User: How does a nanobody grip a small hydrophobic patch with acids on one side and lysines on the other? The target is an NFACT RNA-binding domain-containing protein from a viral metagenome.

Target: MKTLYIDNYTYRIGANAKENDQLIESSDKLDTWFHLDDLPSCHGIINCPIDKLSKQIIYLCAINIKKNSKFKKICNVKVVYTQIENIKKTDKLGEVQLLKKCKTILV

Starting nanobody: QVQLVESGGGLVQAGGSLRLSCAASGITFRIDLMAWYRQDPGKQRALVARITRGGRAFYDDSVKGRFTISRDNAKNTVHLQMNSLKPEDTAVYYCNALMADIDKDYWGQGTQVTVSS

Structure prediction before any mutation:
Amino acid sequence: MKTLYIDNYTYRIGANAKENDQLIESSDKLDTWFHLDDLPSCHGIINCPIDKLSKQIIYLCAINIKKNSKFKKICNVKVVYTQIENIKKTDKLGEVQLLKKCKTILV
Amino acid sequence: QVQLVESGGGLVQAGGSLRLSCAASGITFRIDLMAWYRQDPGKQRALVARITRGGRAFYDDSVKGRFTISRDNAKNTVHLQMNSLKPEDTAVYYCNALMADIDKDYWGQGTQVTVSS
């Protein structure tokens, strides 16, 4: 489990499927979740509602997901982000399903 | 031995259409990303379009709305539908496939696209 402190917020990144599940289960429904769009990725969660995040903080959260992925050298990778209430865990460890269309940022 | 083979290039008049195809063979690892690049003489290869296994596409701004990338995971093929072609689209087009699990990508030999006015 990797922890970053951004302003007054705590950003946590799961290191494996077990940590990703534990991180989601321990997070508030309004916390903001980050993941690579349709690519294998760790999960990042910041303890802040999405509408209170600045664009700079969103970028920092997104770039750290890419840097901790197998796609760190690829330009213009899309990162999806949404609040925990809009994701649902599947029966596969560390996997989630998006309940609605989510916001994205290129990094 | 992994091989990528492009086809579908050629000469076409401005405003016309072409469909590029690329078939990958010898695949032993998952292909995470398939892409089309272009190369102009004396320049580095530039990304035109990229697609994930689930169909999420990214396009260079110059081709957005005119080109459509697609892939068939069962056949390990990727296609580029090129519509409303312009003389500026003239280049050699290369297929690329990335296998992230082994940190390796592969390139085809390229197919020439020439758009006349």

Advisor: It has to cover nonpolar surface while accommodating both charges. The structures and binding changes here are all computed, and none is confirmed by measurement. Numbering is sequential along each chain, with no antibody scheme.

Initially, binder D32 and L33 in CDR1 and L98 and A100 in CDR3 cover the target's patch of L39, F71 and I74. CDR2 meets target D37, D38 and the stretch around N76, while binder D101 pairs with target K70. Each trial is compared with the template, the best design so far.

User: Does the nanobody bind better with R56N/A100Y/D101K?

Advisor: No, it is predicted to bind far worse. No reliable pose emerges, but the edits remove the salt bridges from binder R56 to target D37 and binder D101 to target K70. The new lysine may repel K70, and tyrosine may crowd the space alanine fills beside target F71.

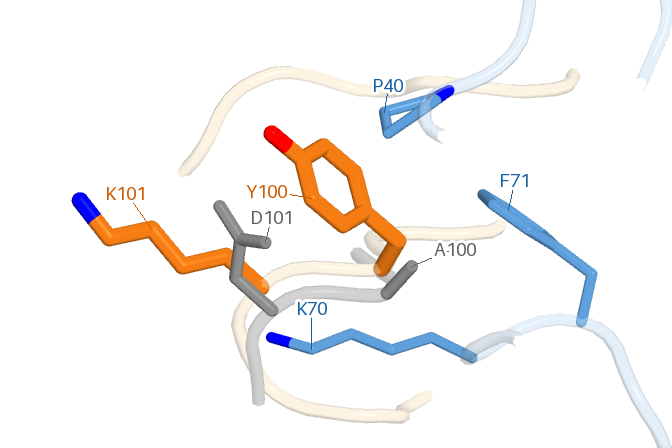
A100Y/D101K near target P40, K70 and F71, with old side chains gray, new ones orange and target residues blue. Dashes in these pictures mark polar contacts in a single prediction; the text counts only contacts that most of the models share.

User: Does L98A/A100I make it a weaker binder?

Advisor: Yes, much weaker in the prediction, with no dependable placement. In the template, binder L98 rests against target F71 and I74, and binder A100 against target K70 and F71. Shrinking one and enlarging the other could leave a gap beside a clash.

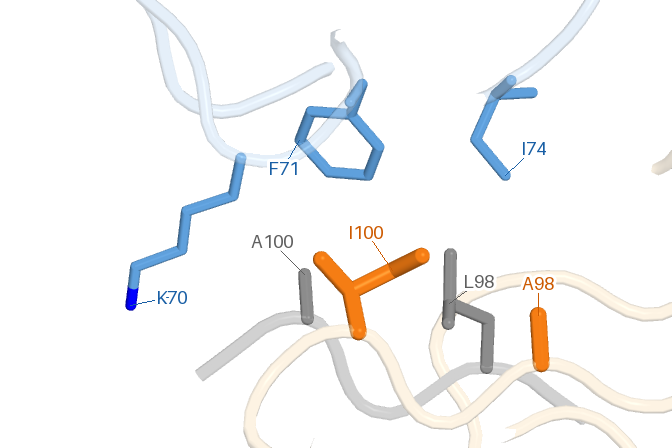
L98A/A100I with target K70, F71 and I74.

User: Say L98F/D101E goes into the binder. Gain, loss, or no real change?

Advisor: A predicted gain, and this becomes the template. Binder F98 still covers target F71 and I74, perhaps more fully with its ring. Binder E101 only grazes target K70, giving up that salt bridge, while the unedited binder D103 forms one with target K73. Neither edit can be credited alone.

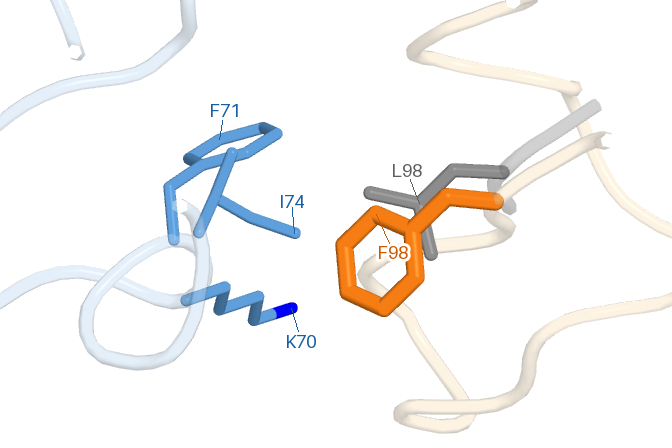
L98F with target K70, F71 and I74.

User: Rate R50L/R53K as positive, negative, or null for affinity.

Advisor: Negative, the prediction suggests. Binder R50 in CDR2 hydrogen-bonds to the backbone of target C75 and N76, which a leucine side chain cannot do. The nanobody adopts another pose, with its L50 against target F71. Binder position 53 has no lasting contact either way, making R50L the likelier cause.

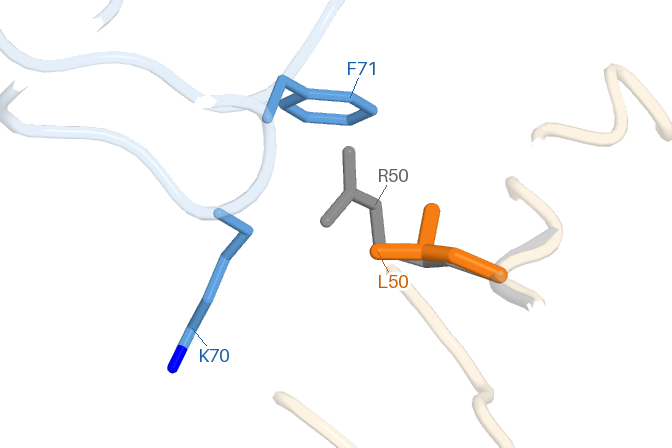
R50L with target K70 and F71, the old binder overlaid on the new pose.

User: Does R56S/A57T/D105S leave affinity intact?

Advisor: Predicted affinity actually increases, so these edits join the template. In CDR2, S56 replaces arginine's salt bridge to target D37 with a hydrogen bond, and T57 gains a backbone hydrogen bond to target K78. Position 105 in CDR3 has no steady contact before or after. CDR2 may sit more snugly, though the contributions cannot be separated.

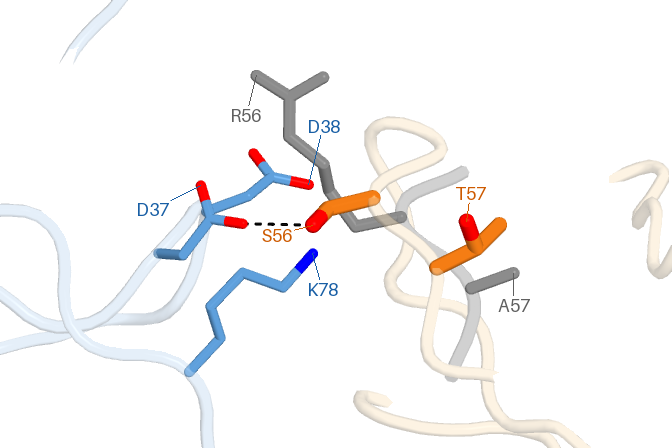
R56S/A57T with target D37, D38 and K78.

User: After G54R/F98P, how well does it bind?

Advisor: Far less well, as modelled. Binder R54 keeps the backbone hydrogen bond to target D38 and adds a salt bridge, and binder D32 reaches target P40. But binder P98 touches only target I74. Losing the ring's contact with target F71, or distorting CDR3, plausibly outweighs those additions.

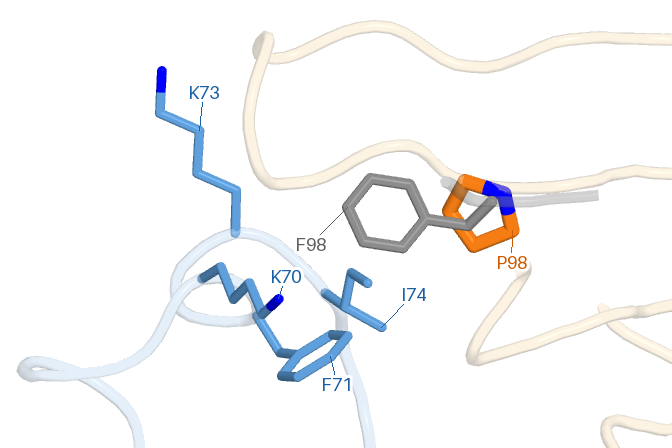
F98P with target K70, F71, K73 and I74.

User: Is binding better with S56Q/D103Y?

Advisor: No, it is computed to be far worse. Binder Q56 lies against target D37 and D38 without serine's hydrogen bond. Binder Y103 gives up the salt bridge to target K73 and leans on target K70, which binder A100 no longer contacts. Extra bulk seems a poor substitute for these polar pairings.

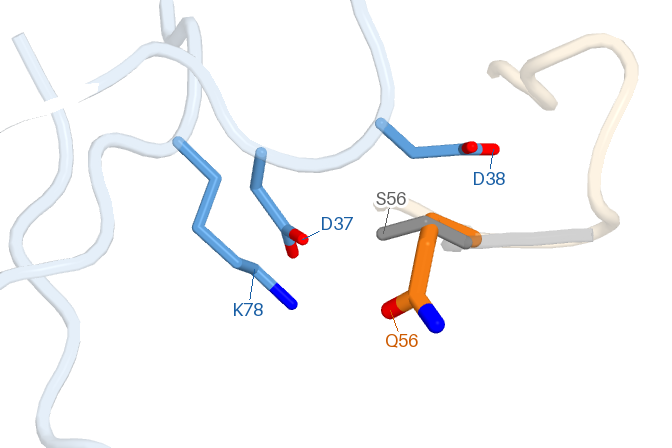
S56Q with target D37, D38 and K78.

User: Does D32V/G55N/F98L weaken the binder?

Advisor: Yes, it is predicted to be much weaker, and its pose is uncertain. Binder D32 and F98 both touch target F71 in the template, so two contacts with that ring are edited at once. Binder G55 only brushes target D38, but glycine may help CDR2 turn.

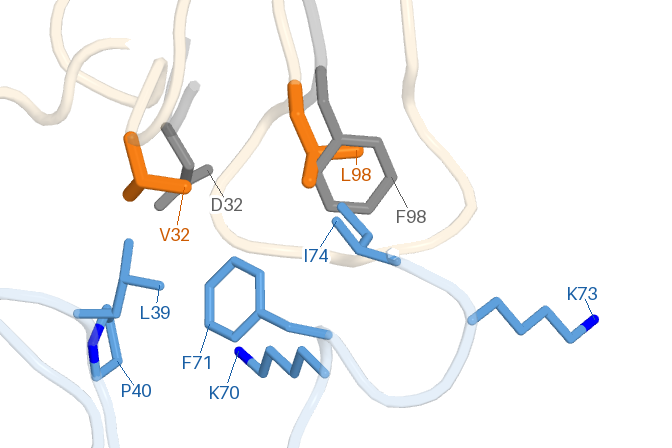
D32V/F98L with target L39, P40, K70, F71, K73 and I74.

User: Suppose it carries T52A/F98P. Gain, loss, or no real change?

Advisor: A large predicted loss. Binder A52 still touches target D38 but lacks threonine's hydrogen bond to it and its contact with target L39. Binder P98 leaves target F71 and scarcely reaches I74. New backbone hydrogen bonds from binder G55 and S56 to target D38, and contact between binder D32 and target P40, apparently cannot compensate.

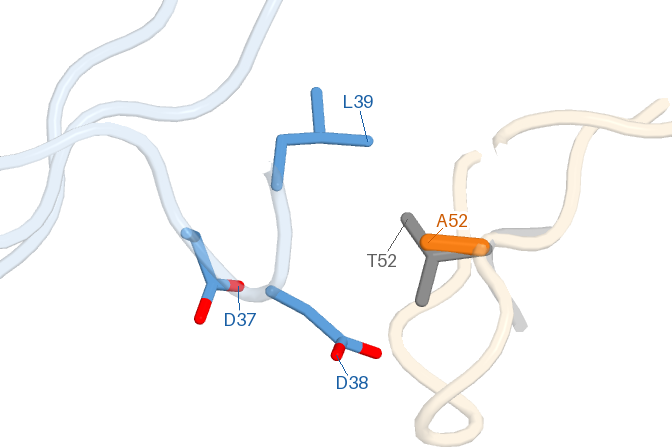
T52A with target D37, D38 and L39.

User: Is L33Q/G54I positive, negative, or null for affinity?

Advisor: Strongly negative, by prediction, with no trustworthy pose. Binder L33 spans target L39, F71 and I74, a greasy setting that probably suits an amide poorly. Isoleucine may also strain the turn where binder G54 hydrogen-bonds through its backbone to target D38.

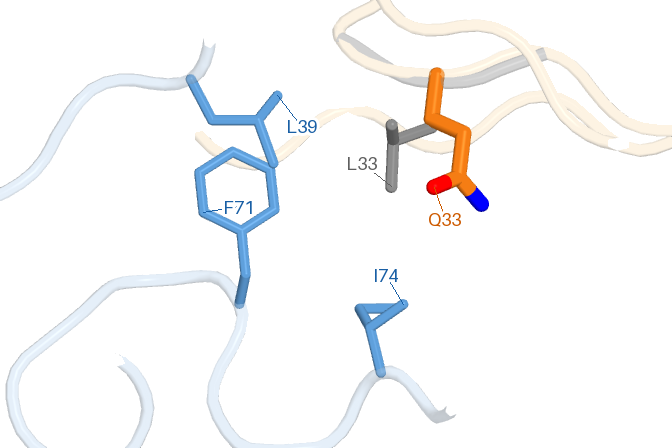
L33Q with target L39, F71 and I74, the variant overlaid on the template's pose.

User: Is affinity preserved with D32E/T57I/F98Y?

Advisor: No, predicted affinity drops sharply. Binder E32 keeps target F71 and adds P40, while binder I57 retains the backbone bond to target K78. Binder Y98 still covers target F71 and I74 and adds a hydrogen bond to the K70 backbone. These contacts do not explain the loss.

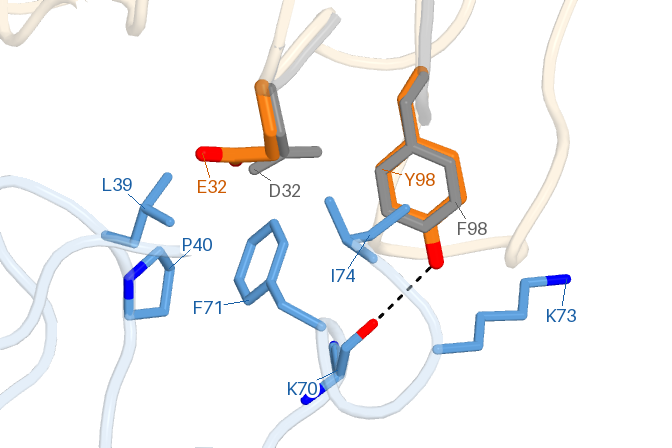
D32E/F98Y with target L39, P40, K70, F71, K73 and I74.

User: How well does it bind after T52D/F98W?

Advisor: It is expected to bind far less well, and no pose is convincing. Aspartate puts a negative charge where binder T52 hydrogen-bonds to target D38, inviting repulsion. Tryptophan may also be too large for phenylalanine's place on target F71 and I74.

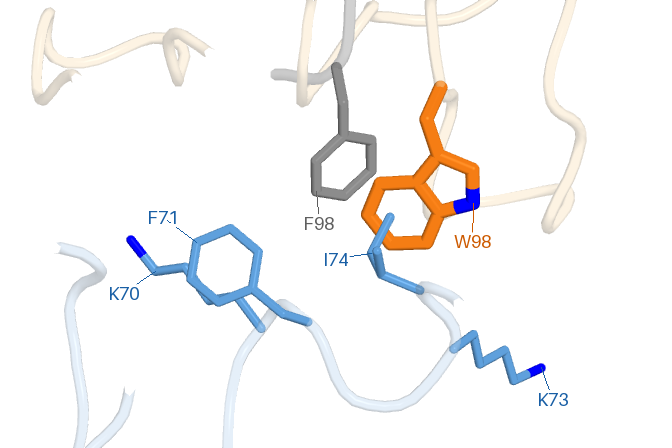
F98W with target K70, F71, K73 and I74.

User: Does D32H/R50L/E101K improve binding?

Advisor: No, predicted binding is far worse, with no clear placement. Leucine again removes the binder arginine that bonds to the backbone of target C75 and N76. Histidine alters a contact with target F71, and lysine brings like charge near target K70. Any of these could contribute.

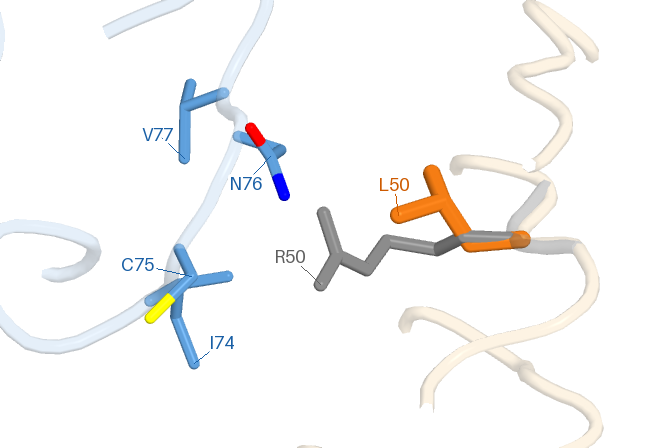
R50L with target I74, C75, N76 and V77, the variant overlaid on the template's pose.

User: Is the binder weaker with D32F/F58V?

Advisor: Yes, far weaker as computed, and the pose is unresolved. Binder F58 in CDR2 lies across target N76 and L106, which valine may be too short to reach. A ring at binder position 32 could crowd target F71.

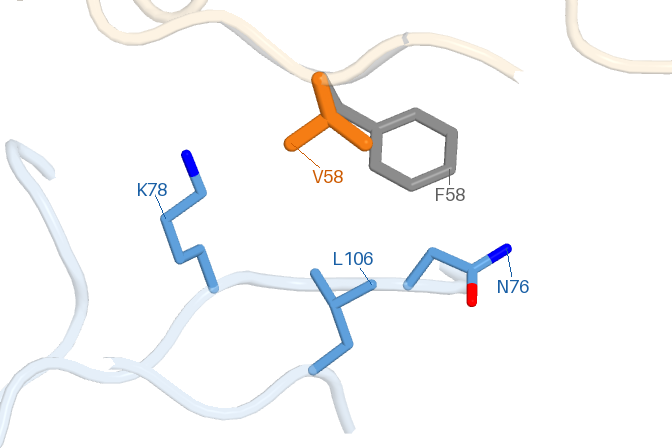
F58V with target N76, K78 and L106, the variant overlaid on the template's pose.

User: Say R30P/T57N/D103F goes in. Gain, loss, or no real change?

Advisor: A large predicted loss, without a reliable pose. Phenylalanine cannot keep binder D103's salt bridge to target K73. Binder R30 hardly meets target P40, but proline could reshape CDR1, and asparagine might disturb binder T57's backbone bond to target K78.

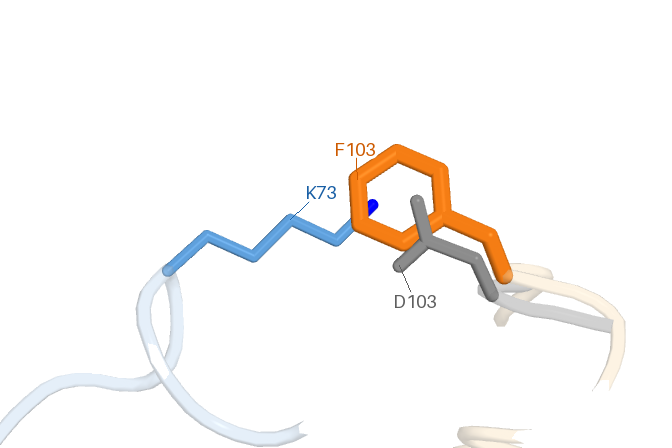
D103F with target K73.

User: Rate D32E/G54D/D103T: positive, negative, or null?

Advisor: Most likely null for predicted affinity, so the template stays. The pose differs, however. Binder E32 moves from target F71 to L60, and binder D54 loses target D38. Binder T103 leaves target K73, touching K2 and I13 and hydrogen-bonding to N64 and N68. The tie therefore says little about tolerance for these edits at the original site.

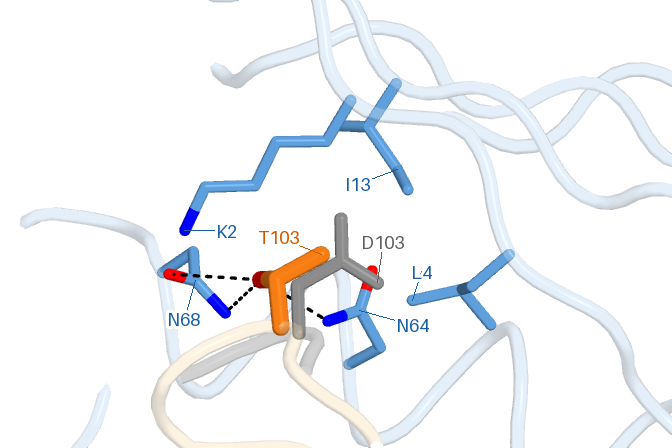
D103T with target K2, L4, I13, N64 and N68, the old binder overlaid on the new pose.

User: Does T57A/F98L/M99V leave affinity intact?

Advisor: No, modelled affinity drops. Binder A57 loses the backbone bond to target K78. Binder L98 still meets target F71 and I74, but binder D103's salt bridge to target K73 disappears. Binder position 99 has no steady contact either way. Undoing two earlier edits thus removes contacts that arrived with them, which supports T57 and F98 without isolating either.

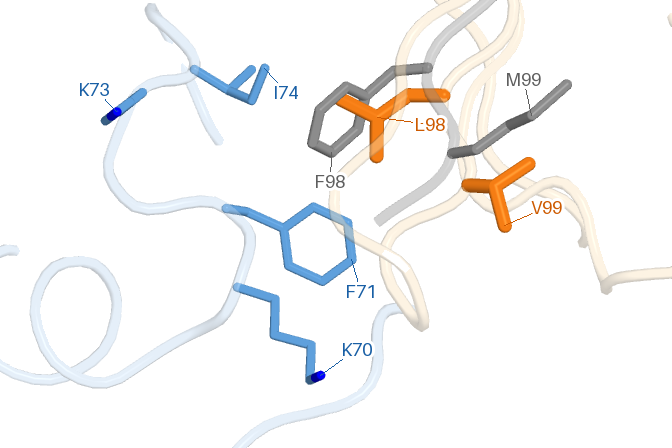
F98L/M99V with target K70, F71, K73 and I74.

User: Which design is best overall?

Advisor: The one carrying R56S/A57T/L98F/D101E/D105S. It is predicted to bind far better than the start, with moderate confidence in its modelled interface.

Final nanobody: QVQLVESGGGLVQAGGSLRLSCAASGITFRIDLMAWYRQDPGKQRALVARITRGGSTFYDDSVKGRFTISRDNAKNTVHLQMNSLKPEDTAVYYCNAFMAEIDKSYWGQGTQVTVSS

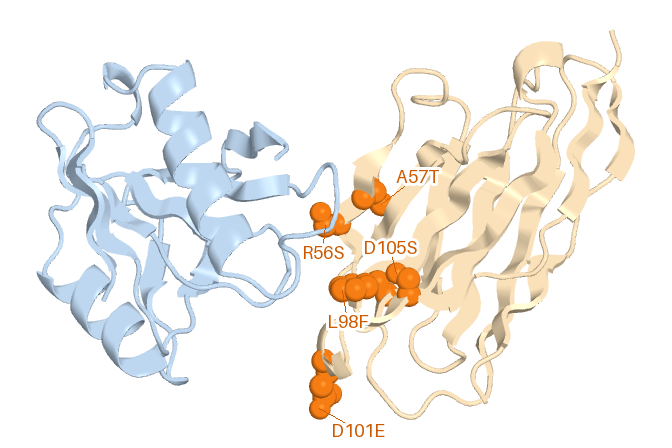
The whole final complex, with the target pale blue, the binder pale orange and side chains that differ from the start as orange spheres.

User: What does this target want from a binder?

Advisor: The predictions favor a closely fitted hydrophobic center with polar anchors around it, though every trial combines edits, so single-position preferences are inferences. At the center, binder L33 and F98 cover the target's L39, F71 and I74 patch, flanked by binder D32 and a small A100. Binder F58 supplies another ring against target N76 and L106.

On the acidic side, they favor small hydrogen-bond donors: binder T52 and the G54 backbone for target D38, and binder S56 for target D37. Elsewhere, binder R50 holds the backbone of target C75 and N76, binder T57 makes a backbone bond to target K78, and an acid at binder position 103 pairs with target K73.

They disfavor designs that replace binder F98, even with another aromatic, remove R50, or put lysine at 101 or a ring at 103. They also argue against collecting new contacts at the edge at the expense of the fit over target F71 and I74.